The target is a MarR family winged helix-turn-helix transcriptional regulator from Comamonadaceae, or possibly one domain of it.

Target sequence: MAPIDITLILEQAQRRLSRELDRVLSEVGAPAEQWRVLDKLSDESGRPIGELAQQLSMNPPTMTKLIDRMVAAGLVQRIVDDEDSRRVLVFITDAGLVLFGKLSQKATEFHEGLAESLNAREALQLSKLLGHLTNRLN

Starting minibinder: STHLVRLQRMAGQLREPLERVAGTPEAEEFLRFYEAHKDRSELPDAEYERLLDIVARLIKAINAA

Computed backbone of the complex, before any changes:
Amino acid sequence: MAPIDITLILEQAQRRLSRELDRVLSEVGAPAEQWRVLDKLSDESGRPIGELAQQLSMNPPTMTKLIDRMVAAGLVQRIVDDEDSRRVLVFITDAGLVLFGKLSQKATEFHEGLAESLNAREALQLSKLLGHLTNRLN
Amino acid sequence: STHLVRLQRMAGQLREPLERVAGTPEAEEFLRFYEAHKDRSELPDAEYERLLDIVARLIKAINAA
């Protein structure tokens, strides 16, 4: 009897879930990576691009290109500090807040749909087993 | 009202993106909504919900451009 390849199963599940989540969010108006940036800015505070890159585990050039796309879409604004022209803060716009609300609602619906595919008992068991696994890998 | 303040700010923040997608149905829908409501004393909740949908469609079109 061959052992269960948990690593492969989890990798396949993660890739399929990420792809489907990105599909449903893009139908609303933006891919998941933009949603994650909007989430970090949703308290309406300004954040440096370097902080956003660190928080989302992206390299700074990639984050800069993502922010460029989001500025062009009217979702965020770049503000150059008057006292230090090398300091750039990113702020969510009102349009960005509107889209964030719609994206977050859709993400909630997506995850509730997954829970319905599993009964409540199975979903709870899966969550507990994944938590137990990650704790053992500490 | 709070809803009207947000509409006015969105119109300003979206000015440049709207120019880039000028003539699209999504841009025209937002501009019609803006012109119909900008001078009113309030924007009722039902109309604000329409605005949210209009803005989401507009952003989708801008992102696809």

Every structure and outcome here is a computer prediction, untested by experiment.

## Position 10

How does changing the starting binder's M to F at position 10 affect predicted binding? Negatively. M10, in the first helix, rests against the target's D94, A95 and V98. F10 reaches the same residues, so the contacts don't explain the drop; perhaps a rigid ring fits less well than a flexible chain.

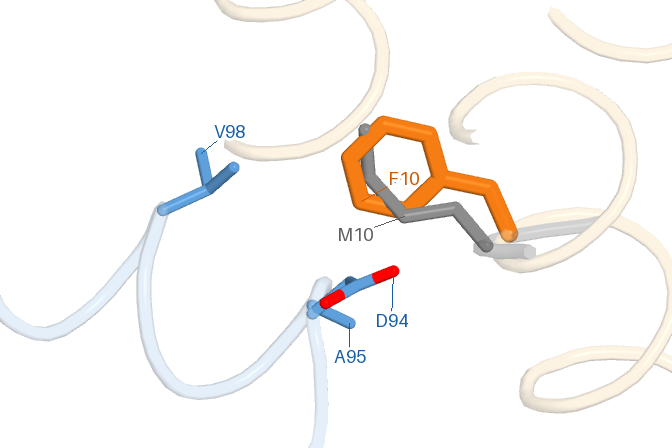
M to F at position 10 near D94, A95 and V98, with the old side chain gray, the new orange and target residues blue. Each close-up shows one of several predicted models, with close polar atoms joined by dashes; the discussion ignores those that don't recur across predictions.

## Position 56

Would you expect A to D at position 56 to improve on the current lead, still the starting design? Predicted binding is far worse, with no reliable placement of the binder. A56, in the third helix, grazes the target's V28, G29, L99 and K102. This largely nonpolar spot probably cannot accommodate a larger, charged group.

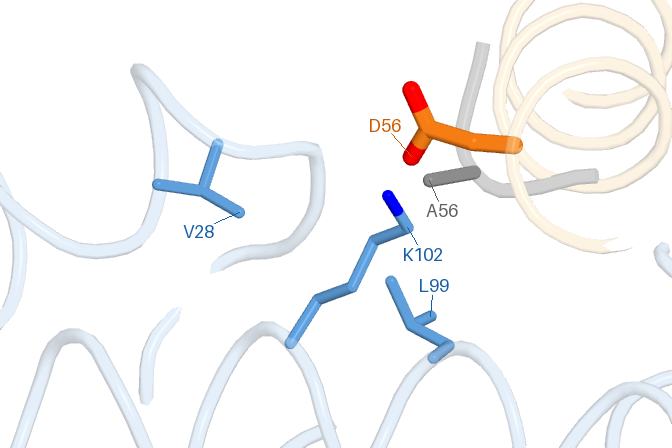
A to D at position 56 near the target's V28, L99 and K102.

## Positions 6, 9 and 63

Is there a predicted penalty for combining R to D at position 6, R to L at position 9 and N to S at position 63? Yes, a large one, and the binding mode becomes uncertain. The binder's loop residues R6 and R9 form salt bridges with the target's D94, while N63, in the third helix, hydrogen-bonds to the target's Q34 and G29 backbone. Removing both positive charges may hurt, but no change is isolated.

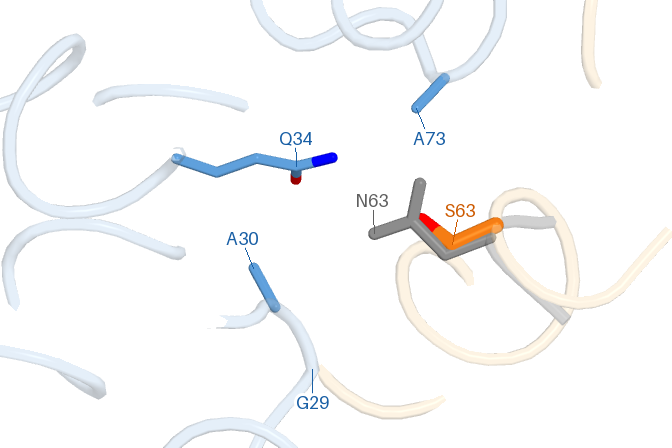
N to S at position 63, overlaid on the lead's pose, near the target's G29, A30, Q34 and A73.

## Position 53

What is the modelled effect of D to Y at position 53? Negative. The binder's D53, in the third helix, forms a salt bridge with the target's K102. Uncharged Y53 only brushes that lysine, suggesting the charge pairing matters.

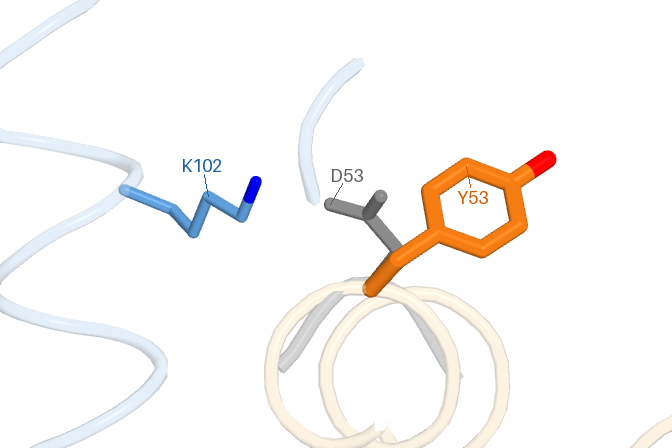
D to Y at position 53 beside the target's K102.

## Position 14

Does L to F at position 14 make a better binder? No, it is predicted to be far worse. Both side chains sit in the first helix against the target's A95. The unchanged contact offers no explanation, though the ring may be too bulky.

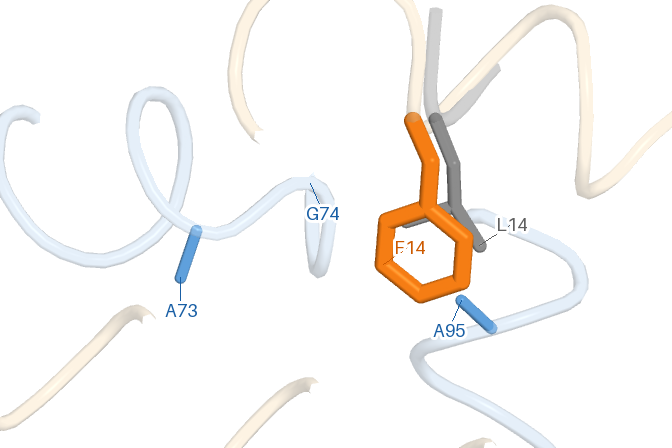
L to F at position 14 near the target's A73, G74 and A95.

## Position 62

Does I to V at position 62 cost any predicted binding? No, it brings a gain, and this mutant becomes the current lead. Both side chains lean from the third helix onto the target's A73, and the binder's R20 loses its hydrogen bond to the target's A72 backbone. These contacts leave the gain unexplained.

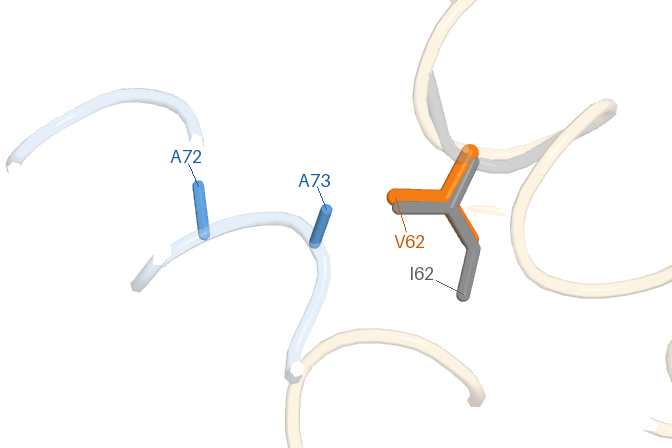
I to V at position 62 near the target's A72 and A73.

## Position 55

What does V to W at position 55 do to predicted binding? It weakens it greatly, leaving no trustworthy arrangement of the complex. The binder's V55, in the third helix, nestles against the target's A95 and V98, where tryptophan probably lacks room.

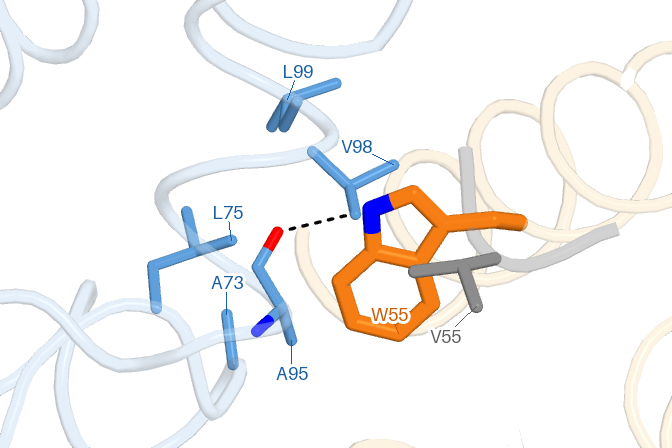
V to W at position 55 near the target's A73, L75, A95, V98 and L99.

## Position 14 again

Would L to V at position 14 beat the current lead? No, modelled binding is worse. The shorter V14 scarcely reaches the target's A95, which L14 presses against. With phenylalanine also losing, leucine seems to offer a suitable balance of reach and bulk.

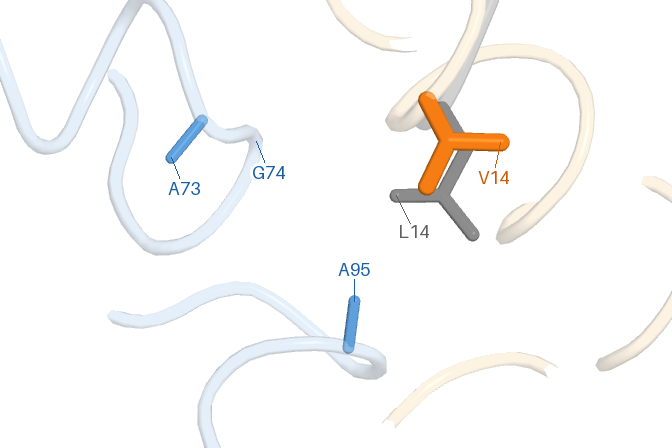
L to V at position 14 near the target's A73, G74 and A95.

## Positions 6, 60 and 63

Is any penalty predicted for R to N at position 6, K to L at position 60 and N to Q at position 63? Yes, a heavy one. N6, like the current lead's R6, only skims the target's D94. In the third helix, L60 still touches the target's G29 but loses K60's packing and backbone hydrogen bond with E27. Q63 keeps the bond to the target's Q34, trading backbone bonds with G29 and R69 for contact with A73. The binder's R20 regains its bond to A72. Blame cannot be assigned to one change.

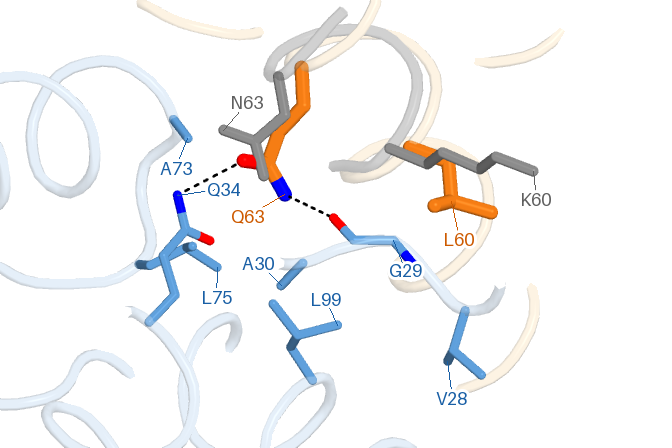
N to Q at position 63 and K to L at position 60, near target residues including G29, Q34 and A73.

## Position 6

Which way does R to E at position 6 move predicted binding? Down. The binder's R6 lightly touches the target's D94, whereas E6 makes no lasting contact. Positive charge probably helps near this aspartate even without a firm salt bridge.

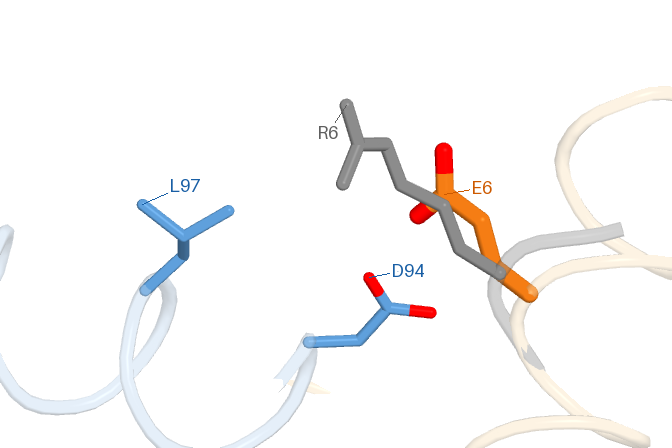
R to E at position 6 near the target's D94 and L97.

## Position 10 again

Is M to K at position 10 an improvement? No, predicted binding is far worse, and the binder finds no dependable position. Lysine might pair with the target's D94, but M10 also covers the nonpolar A95 and V98, where burying a charge is likely costly.

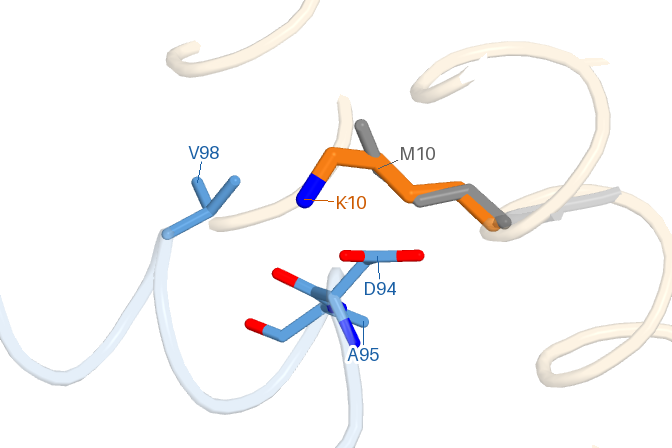
M to K at position 10, overlaid on the lead's pose, near the target's D94, A95 and V98.

## Position 9

Does R to Y at position 9 carry a predicted penalty? Yes, a large one. Y9 still lies against the target's D94 but cannot keep R9's salt bridge. The binder's Q13 gains a hydrogen bond to D94, apparently too little to compensate.

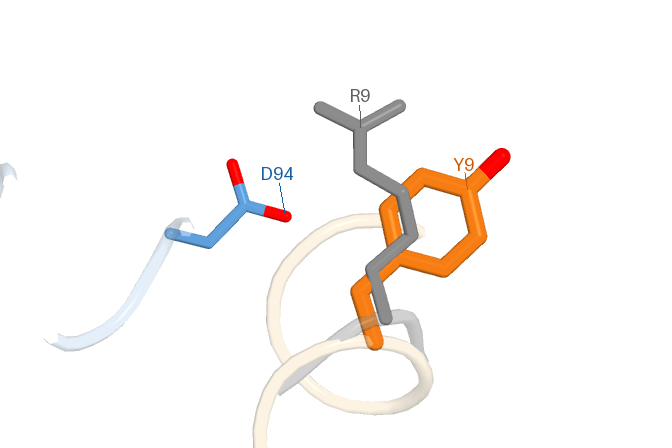
R to Y at position 9 beside the target's D94.

## Positions 6, 10 and 55

What is the computed effect of R to K at position 6, M to L at position 10 and V to L at position 55? Strongly negative. K6 loses the faint contact with the target's D94, L10 no longer reaches V98, and L55 keeps V98 but leaves A95. The binder's L14 also slips off A95. Together, these conservative changes seem to loosen the packing.

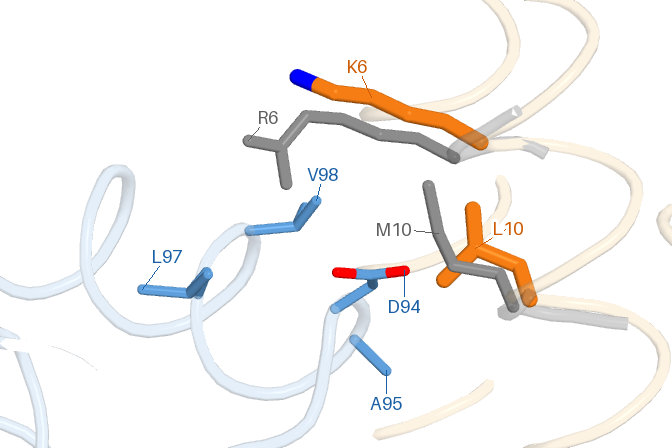
M to L at position 10 and R to K at position 6 near the target's D94, A95, L97 and V98.

## Position 13

Will Q to E at position 13 outdo the current lead? Yes, predicted binding improves, and this mutant takes over. Q13, in the first helix, touches the target's T93 and hydrogen-bonds to the D94 backbone. E13 keeps these, adding packing against D94 and a bond to the A95 backbone. A carboxylate accepts hydrogen bonds well, which may outweigh sitting near D94's like charge. Elsewhere, the binder's R9 and A56 lose packing against D94 and K102, respectively.

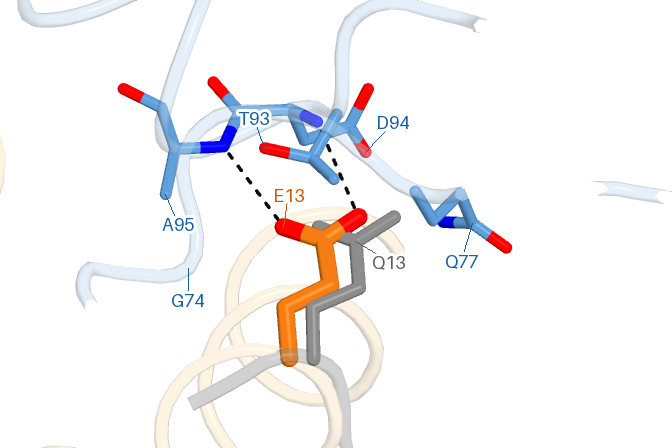
Q to E at position 13 near the target's G74, Q77, T93, D94 and A95.

## Positions 10, 13 and 60

Is there a modelled cost to M to F at position 10, E to Q at position 13 and K to A at position 60? Yes, a steep one. F10 and Q13 keep their predecessors' contacts, but A60 retains only the target's G29, losing K60's salt bridge, hydrogen bond and packing with E27. The binder's L14 leaves A95 and V55 leaves V98, while A56 regains K102. F10 and Q13 each fared worse in earlier comparisons, so A60's share is unclear.

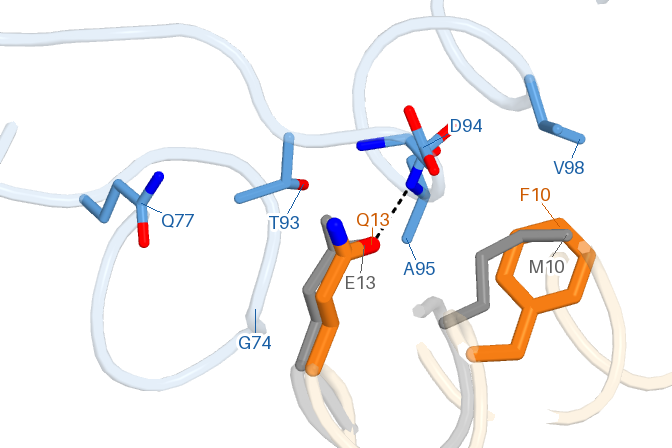
E to Q at position 13 and M to F at position 10, near target residues including T93, D94, A95 and V98.

## Positions 6, 13 and 59

How does predicted binding respond to R to Y at position 6, E to T at position 13 and I to V at position 59? It falls sharply. Y6 loses the salt bridge that R6 now makes with the target's D94. T13 gives up E13's contacts and merely brushes the target's Q77. V59, in the third helix, keeps the target's L75 and L99 but misses A95. The binder's M10 also leaves A95 and V98, although A56 regains K102. Any of these losses could contribute.

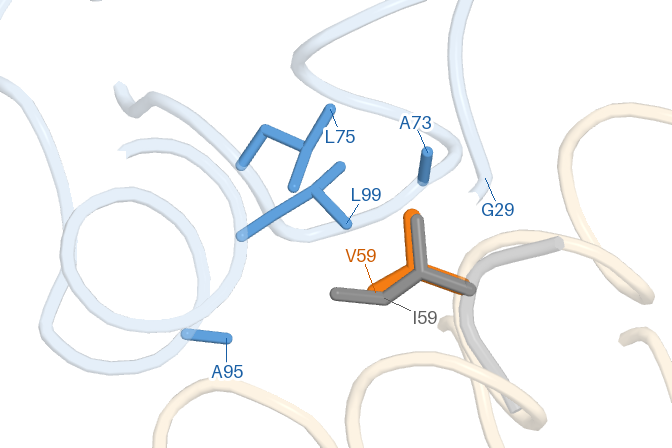
I to V at position 59 near the target's G29, A73, L75, A95 and L99.

## Positions 11, 29 and 63

Do A to P at position 11, E to A at position 29 and N to Q at position 63 make a better binder? Yes, predicted binding improves, and all three are kept. Binder positions 11 and 29, in the first and second helices, make no sustained target contact before or after. Q63 keeps the hydrogen bond to the target's Q34, exchanging the G29 backbone bond for packing against A73. The binder's R6 adds a salt bridge to the target's E44 and packing against D94, and E49 bonds to the target's Q105, while V55 and I59 leave A95. No single change can be credited.

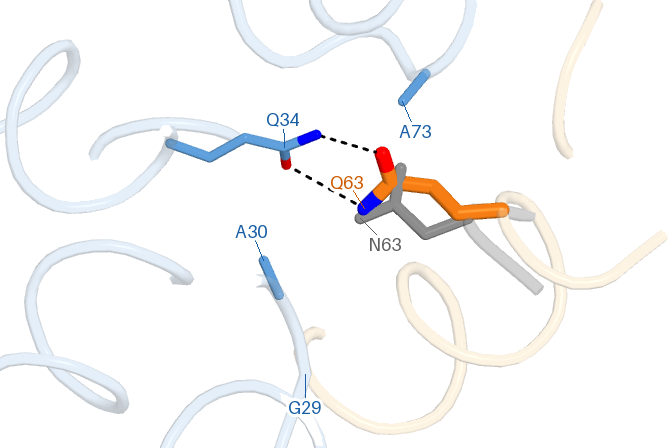
N to Q at position 63 near the target's G29, A30, Q34 and A73.

## What the target wants

This last mutant is the best overall, carrying P11, E13, A29, V62 and Q63. It has a confidently modelled interface and is predicted to bind far better than the start.

Final sequence: STHLVRLQRMPGELREPLERVAGTPEAEAFLRFYEAHKDRSELPDAEYERLLDIVARLIKAVQAA

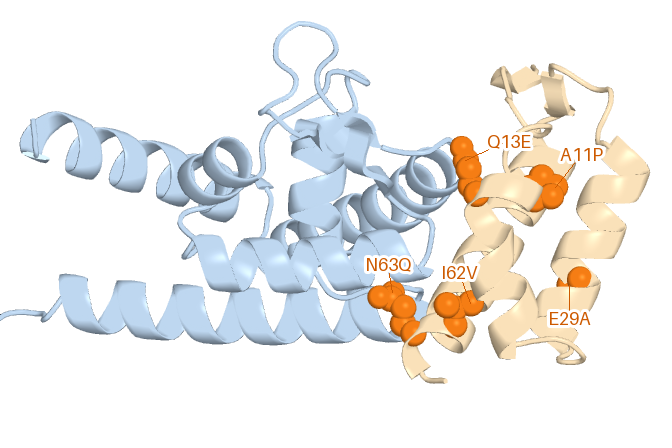
The final complex, target pale blue and binder pale orange, with side chains that differ from the start as orange spheres.

The predictions favor closely fitted nonpolar side chains over the target's L75, A95, V98 and L99: the binder's M10, L14, V55 and I59, with a small A56 alongside. Valine is preferred to isoleucine at binder position 62.

Around this patch, they favor the binder's R6 and R9 near D94, although R9 has no clear contact in the final model, along with E13 at the D94 and A95 backbone and D53 opposite K102. The binder's K60 and Q63 hydrogen-bond to the target's E27 and Q34, though neither is tested alone.

They argue against aromatic rings at binder positions 10, 14 and 55, shortening L14, adding charge at 10 or 56, and removing the complementary charges at 6, 9 and 53.